# Fitting a minibinder to a restriction endonuclease subunit

The surface this binder covers is a patch of helices, flanked by loops and the N-terminus, on a bacterial restriction endonuclease subunit S. The 75-residue minibinder meets it mainly through its own helices 2 and 4.

Target: MTVFKPVKLKPHIRQIRGIAFKPSEVTGAPFDGSIAILKANNITDTGLDDSSLIYIDARKVKKDQLIKSGDILLAASSGSKKVIEKNIYFHKDYLGTFGAFCKLVRPKPELHPEYLKHFFKTVYYRNAIERSVQGVNINNLKNEHLDNLEIPLPLLNDQIRIAHLLSKVERLIAQRKPLFA

Starting binder: MRRFRFDFDDDFDFDFFSFDDFYDDLVDYIFNFPSNPPDEEGRRKFKERMEQFSEKNPSEETKELFEELDEFLFG

Here is the predicted structure of the unmutated complex.
Amino acid sequence: MTVFKPVKLKPHIRQIRGIAFKPSEVTGAPFDGSIAILKANNITDTGLDDSSLIYIDARKVKKDQLIKSGDILLAASSGSKKVIEKNIYFHKDYLGTFGAFCKLVRPKPELHPEYLKHFFKTVYYRNAIERSVQGVNINNLKNEHLDNLEIPLPLLNDQIRIAHLLSKVERLIAQRKPLFA
Amino acid sequence: MRRFRFDFDDDFDFDFFSFDDFYDDLVDYIFNFPSNPPDEEGRRKFKERMEQFSEKNPSEETKELFEELDEFLFG
């Protein structure tokens, strides 16, 4: 295995802010032309919790704020460091957007999305985020906290191979999960 | 705090059989390898633990996966 010097994440990702909205602009049920808004409480260790969603007129959402396959959604502001550490990877386009207290990470073409997904599951990532966010009452995940992370960046084919192997392990775990919790 | 699973202290096999622990150890190993590559002894121990895990969790898919991992990491 070739040893690669880590590089900063900054040039290889886009970080997209969520929408700001007034309470009068959202509903608790979908309507024609509406789109879901994901919030920090929808991000869990076991995936997306969509049991309680709010909805907004899709015309109020910018194109870049629509969640696409390969995107990673994070909580960007919370009173809990544990919440800031959680993230959700989207395998498919999702008909939804996200609130201003979340952040979407979208890899650029030279960074494979599933490779980045696995990087965000490392102890390095969790420790780096814990050390970077500091607040008295609210922890804030700033752009520089992600931009300054270091990731090994092999050629795309190697990233795909690594992601493929790690995803096979994940699939094997999912097949056995009812008996081993 | 979870330990890396390549430690010699394995008095309780239950933790070794956890697929979640194996993934966590593997993902950390792969992403840390370029910055802190294992020495020859570390590679041997990791290979032994992969083989032990495969023997205790036999399936065609598990065997093929660990052969691919062995080639990728040590080939």
């Amino acid at each position: 295995m070739t040893v690669f010097k880590p590089v900063k994440l900054k040039p290889h990702i886009r970080q997209i802010r969520g929408i700001a909205f007034k309470p009068s602009e959202v509903t608790g049920a979908p309507f024609d032309g509406s789109i879901a808004i994901l919030k920090a409480n929808n991000i869990t260790d076991t995936g997306l919790d969509d049991s309680s969603l709010i909805y907004i007129d899709a015309r109020k959402v910018k194109k870049d704020q629509l969640i696409k396959s390969g995107d990673i959604l994070l909580a960007a502001s919370s009173g809990s460091k544990k919440v800031i550490e959680k993230n959700i990877y989207f395998h498919k386009d999702y008909l939804g957007t996200f609130g201003a207290f979340c952040k979407l990470v979208r890899p650029k073409p030279e960074l494979h999305p599933e490779y980045l997904k696995h990087f965000f599951k490392t102890v390095y990532y969790r420790n780096a985020i814990e050390r970077s966010v500091q607040g008295v009452n609210i922890n804030n995940l700033k752009n520089e906290h992600l931009d300054n992370l270091e990731i090994p960046l092999p050629l795309l084919n190697d990233q795909i191979r690594i992601a493929h192997l790690l995803s096979k392990v994940e699939r094997l775990i999912a097949q056995r999960k009812p008996l081993f919790a | 705090m979870r330990r890396f699973r390549f430690d010699f202290d394995d008095d309780f096999d239950f933790d070794f059989f956890s697929f979640d622990d194996f993934y966590d150890d593997l993902v950390d190993y792969i992403f840390n390898f370029p910055s802190n590559p294992p020495d020859e002894e570390g590679r041997r121990k990791f290979k032994e633990r992969m083989e032990q895990f495969s023997e205790k969790n036999p399936s065609e898919e598990t065997k093929e996966l660990f052969e691919e991992l062995d080639e990728f990491l040590f080939g």

All structures and effects on binding here are a prediction model's estimates, not measurements. Each step mutates the parent, meaning the best design so far.

## Along helix 2

Would you expect F33T to help the binder engage the target? Yes, it is predicted to help. On helix 2, threonine keeps the ring's contact with the target's M1, and the binder's P37 now reaches target V3. A smaller side chain may let this edge settle closer. F33T carries forward.

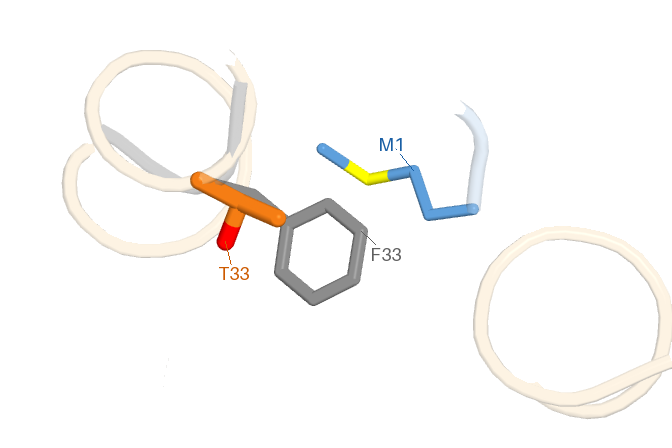
F33T beside target M1, with the old side chain in gray, the new in orange and target residues in blue. Each close-up shows one of several predicted models, with close polar atoms joined by dashes; the text counts only contacts that most of the models share.

After D28Y, does the binder attach better? No, it is modelled to attach less well. Aspartate lies against the target's V123 and hydrogen-bonds to its backbone, while tyrosine finds no steady partner. The site probably suits a short polar group, and the parent stays.

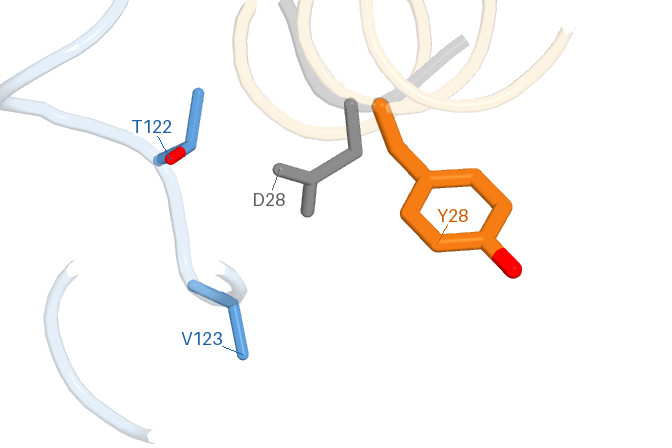
D28Y near target T122 and V123.

With I30E/T33S/E61D, is binding more or less avid? Far less, in the prediction, and the model cannot place the binder reliably. The parent's I30 rests on target I162 and L166, T33 touches M1, and E61 on helix 4 grazes L172 and Q175. Burying a charge at position 30 is a plausible culprit, but this step cannot separate the mutations. All are dropped.

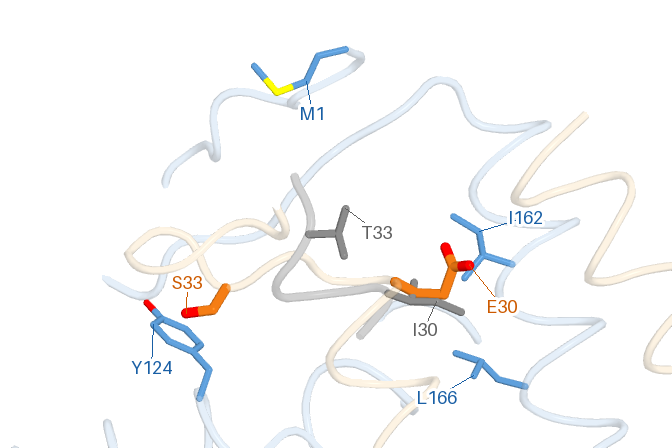
I30E/T33S with target M1, Y124, I162 and L166.

## Where helices 2 and 4 meet the target

Is it true that L73T weakens binding? Yes, the predicted loss is large. Leucine, on helix 4, leans on the target's M1, which threonine hardly reaches. The binder's Y23 also loses target L166 and V169, despite new polar contacts elsewhere. The damage may come from a shift across the interface, so L73 stays.

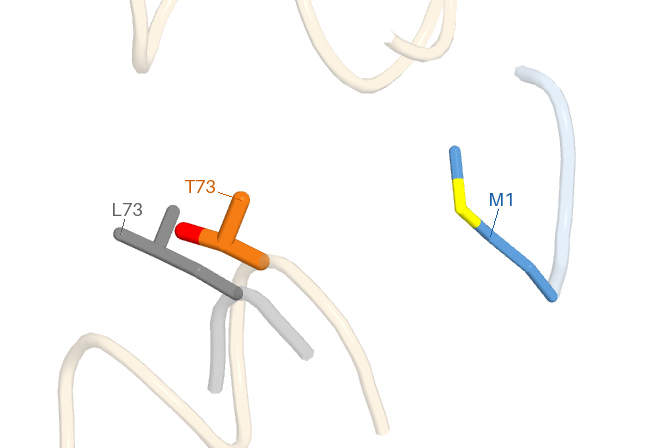
L73T beside target M1.

Should L26F help engagement? No, the model expects it to hinder badly. On helix 2, the ring keeps leucine's contacts with target L166 and V169 and adds L165, while binder P34 loses target P152. Perhaps the extra bulk props the helix out of position. The parent keeps leucine.

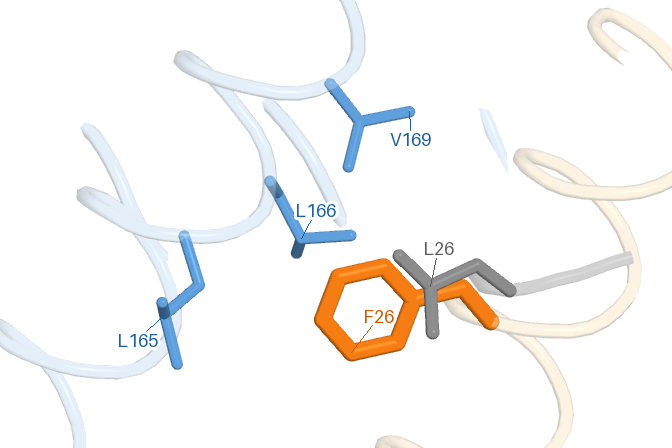
L26F against target L165, L166 and V169.

Does F72Y make the binder attach better? Yes, according to the prediction. Both rings sit on helix 4 against target M1, R161, I162 and L165. Farther away, binder F53 gains target I173, and binder N57 hydrogen-bonds to R176. The hydroxyl has no evident partner, so local contacts leave the gain unexplained. F72Y joins the parent.

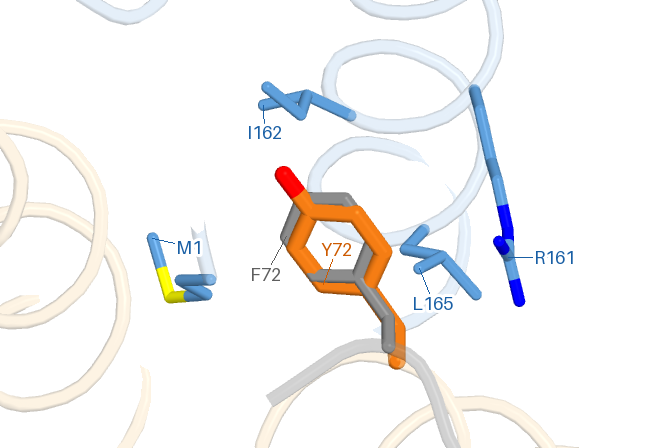
F72Y with target M1, R161, I162 and L165.

After P34L, does the binder hold on more or less avidly? More avidly, the model suggests. This helix 2 position keeps its backbone hydrogen bond to target F4 and its packing with F4 and P152, and leucine extends to Y115 and I162. It probably fills a hydrophobic hollow better than proline, outweighing contacts lost at binder F53, N57 and L73. P34L is kept.

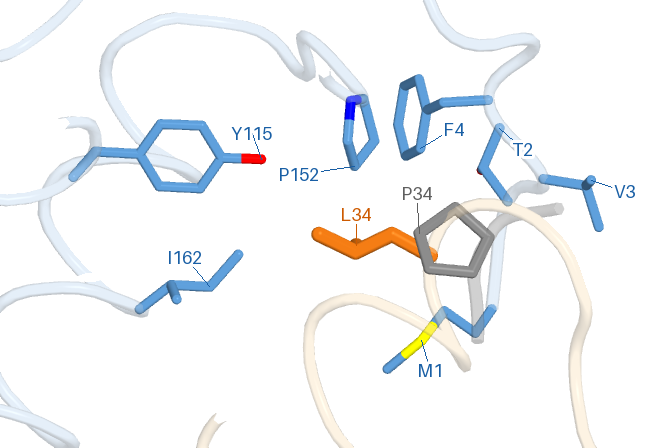
P34L among target M1, T2, V3, F4, Y115, P152 and I162.

## Around the target's L172 and R176

Does the E61D variant bind more poorly than the parent? No, computed binding is comparable. Glutamate rests against target L172, whereas the shorter aspartate only brushes L172 and Q175. That contact seems to matter little, and the parent is unchanged.

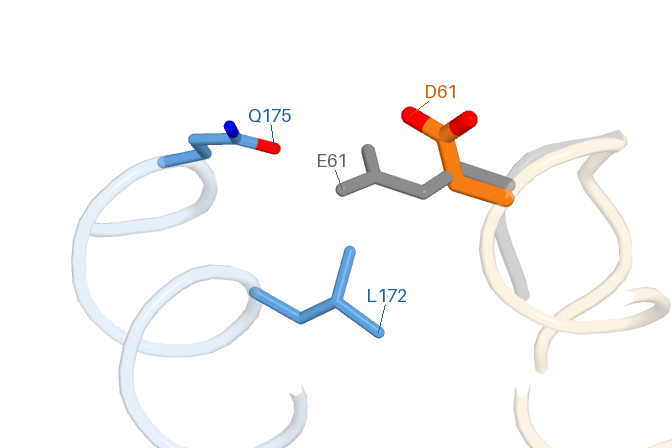
E61D near target L172 and Q175.

Would F19I/D20R/L26F, all on helix 2, help engagement? No, predicted engagement falls sharply. Isoleucine keeps target I173 and R176 but gives up L172. Arginine loses aspartate's faint touch on I173, and F26 still meets L166 and V169, while binder I30 loses I162. L26F was costly alone in an earlier parent, so the other mutations need not be at fault. None is kept.

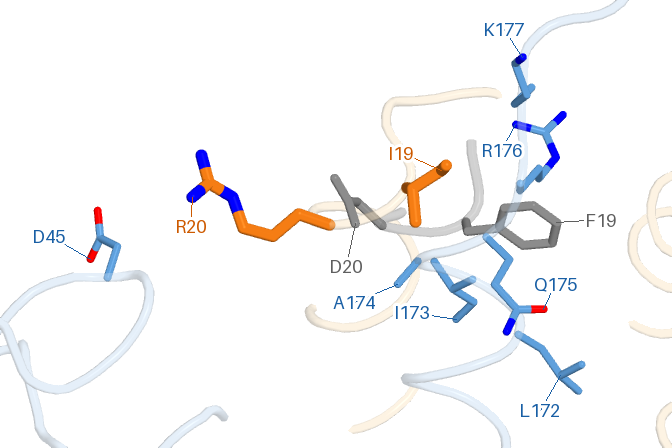
F19I/D20R with target D45 and residues L172 through K177.

Does the binder attach better after N57T? No, the model has it about as before. In this binder loop, threonine sits more firmly against target R176 than asparagine does, but binder F19 loses L172. The changes may offset each other, and N57 stays.

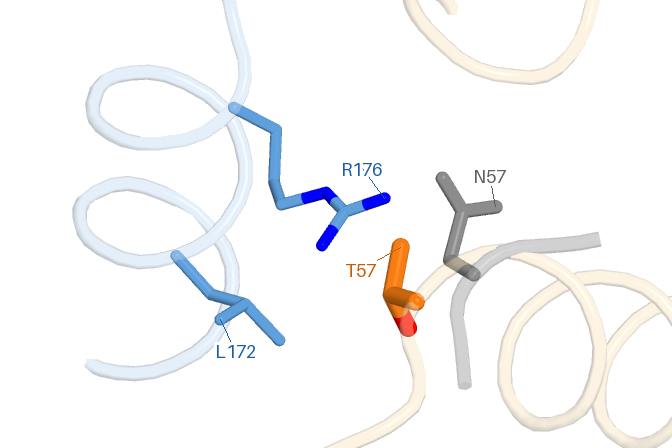
N57T near target L172 and R176.

With D20G/L65M/Y72I, is binding more or less avid? Neither, as far as the prediction shows. Glycine, like aspartate, only skims target I173. On helix 4, methionine adds target L165 to K168 and V169, while isoleucine keeps R161 and I162 and trades L165 for D158. Methionine may cover what the ring vacates, though individual effects are unknown. The parent stands.

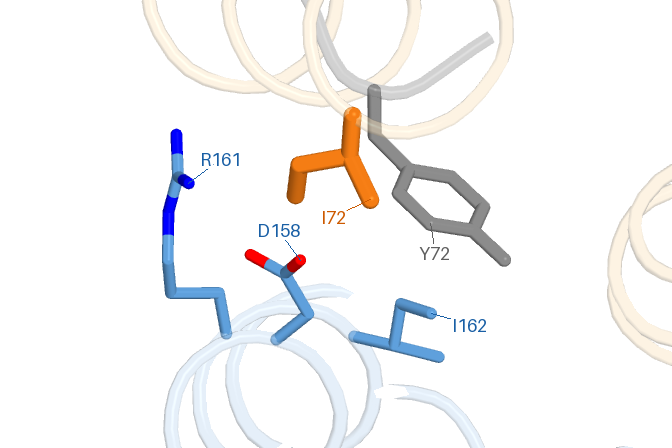
Y72I with target D158, R161 and I162, the old binder laid onto the new pose.

## By the target's N-terminus and P152

Is it true that P37W weakens binding? Yes, that is the prediction. In the loop after helix 2, tryptophan touches target V3 just as proline does, and binder I30 loses I162. The larger ring finds no new partner, and proline's rigidity may help shape the loop. P37 stays.

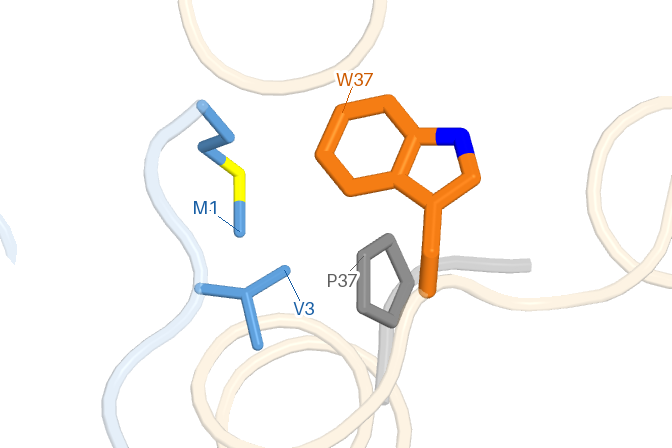
P37W beside target M1 and V3.

Would you expect L34F to help? No, it should hinder modelled engagement. Phenylalanine keeps the backbone bond to target F4 and contacts with F4, P152 and I162, but exchanges Y115 for M1 and P154. Leucine's branched shape seems to fit this hollow better than either proline or a flat ring, and it remains.

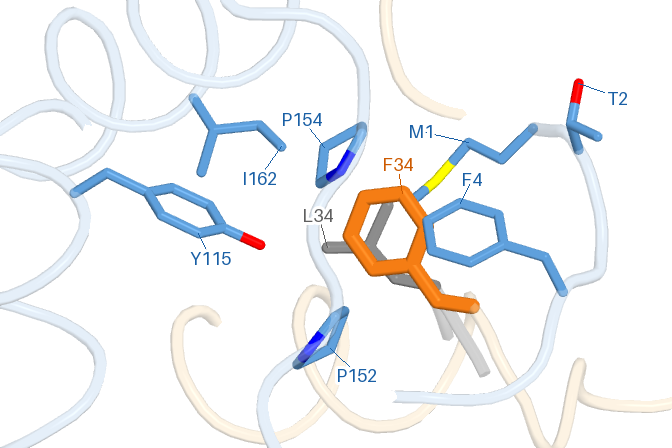
L34F among target M1, T2, F4, Y115, P152, P154 and I162.

Does F31V attach better than the parent? No, it is predicted to attach far less well. From helix 2, phenylalanine reaches target Y115, H118, F119, T122 and P152. Valine retains only T122 and P152, probably leaving an aromatic pocket unfilled. F31 stays.

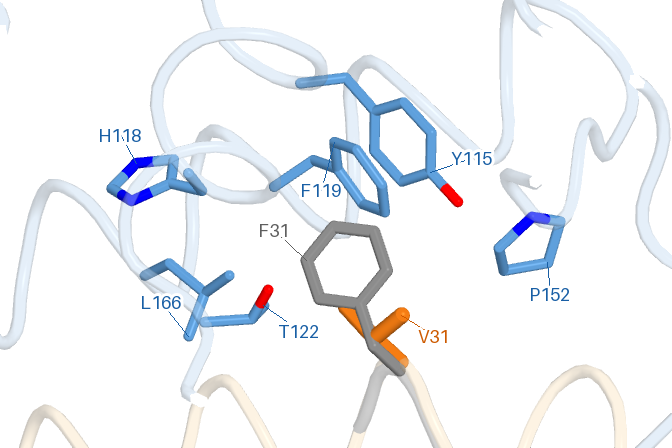
F31V with target Y115, H118, F119, T122, P152 and L166.

## The polar rim

After D20E/D28N/E61D, is binding more or less avid? More avid, by the model's estimate. The longer E20 lies against target I173 and forms a salt bridge with K177. N28 preserves the hydrogen bond and packing at V123, while D61 loosens its contact with L172. Binder E64 also pairs with target K168. Since E61D alone made little difference, the other mutations are likelier contributors, but neither is isolated. The whole set carries forward.

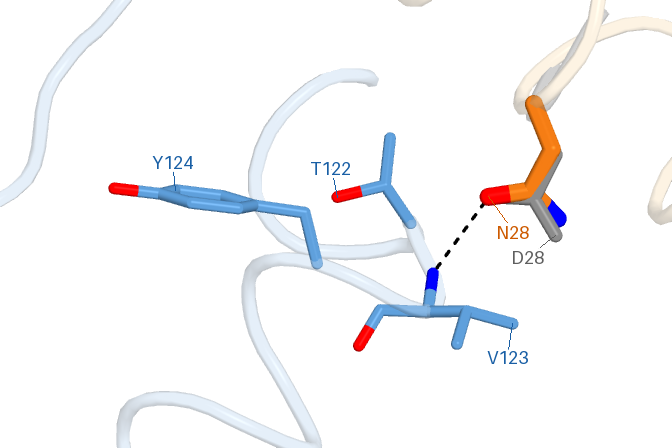
D28N beside target T122, V123 and Y124.

Does D15E bind more poorly than the parent? No, predicted binding is similar. Neither acid makes lasting contact with the target from this helix 1 position, which probably explains the indifference. The parent is retained.

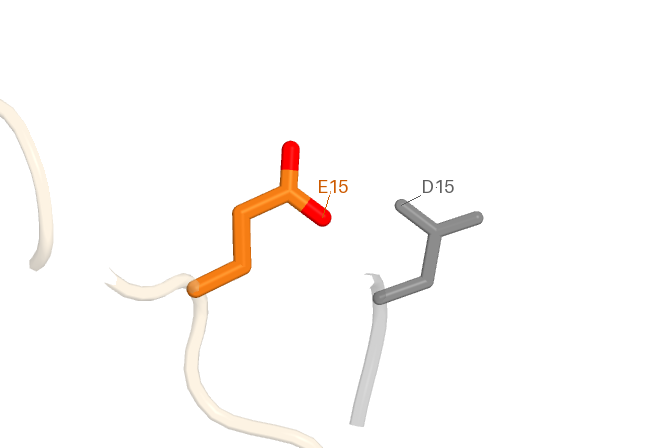
D15E, with the old binder laid onto the new pose and no target residue close enough to draw.

Should T62A help engagement? No, computed engagement seems unaffected. Threonine, on helix 4, grazes target L172, and alanine grazes L172 and R176. Binder S59 gains a hydrogen bond to R176 and binder L65 reaches L172, to no evident benefit. T62 stays.

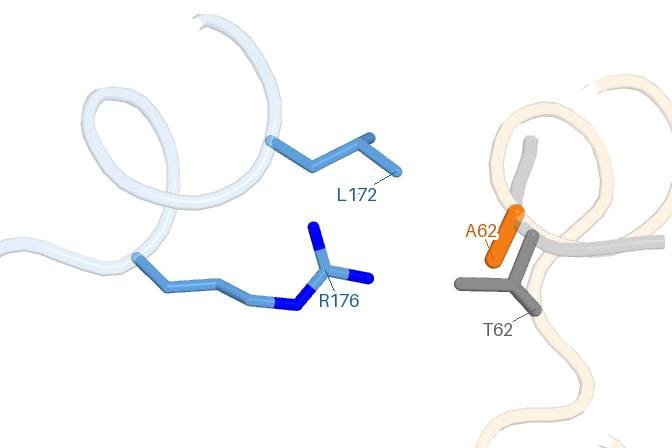
T62A near target L172 and R176.

## What this target wants

The best design carries D20E/D28N/F33T/P34L/E61D/F72Y. It is predicted to bind far better than the starting binder, with a confidently modelled interface.

Final binder: MRRFRFDFDDDFDFDFFSFEDFYDDLVNYIFNTLSNPPDEEGRRKFKERMEQFSEKNPSEDTKELFEELDEYLFG

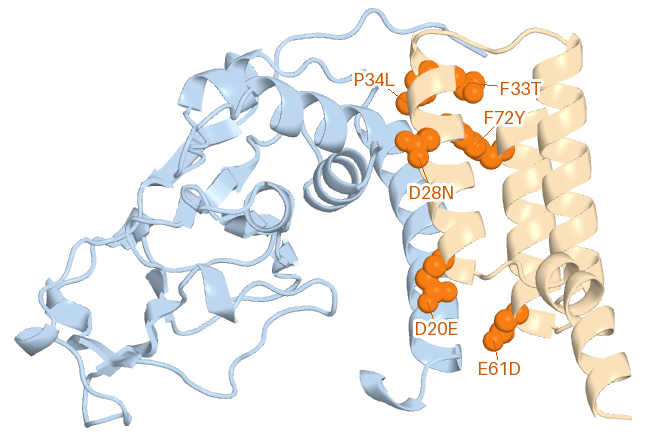
The final complex, with the target in pale blue, the binder in pale orange and side chains that differ from the start as orange spheres.

The predictions favor a closely fitted hydrophobic face on helix 2. They call for an aromatic ring at binder position 31, facing target Y115, H118 and F119, and leucines at 26, against L166, and at 34, between F4 and I162. Binder F19, F22, Y23, V27 and I30 complete that face, though they were not tested individually. On helix 4, hydrophobic side chains at 65, 69 and 72 cover the target's I162, L165 and V169, with tyrosine preferred over phenylalanine at 72.

Around the edge, the model favors threonine over phenylalanine at 33. The best design also has a short polar residue at 28 to bond with the target's V123 backbone, and glutamates at 20, 64 and 68 facing K177 and K168. Binder positions 15, 57, 61 and 62 tolerate the modest changes tried.

The predictions argue against large rings at 26, 28, 34 and 37, against shrinking F31 or swapping L73 for threonine, and, more tentatively, against burying a charge at 30.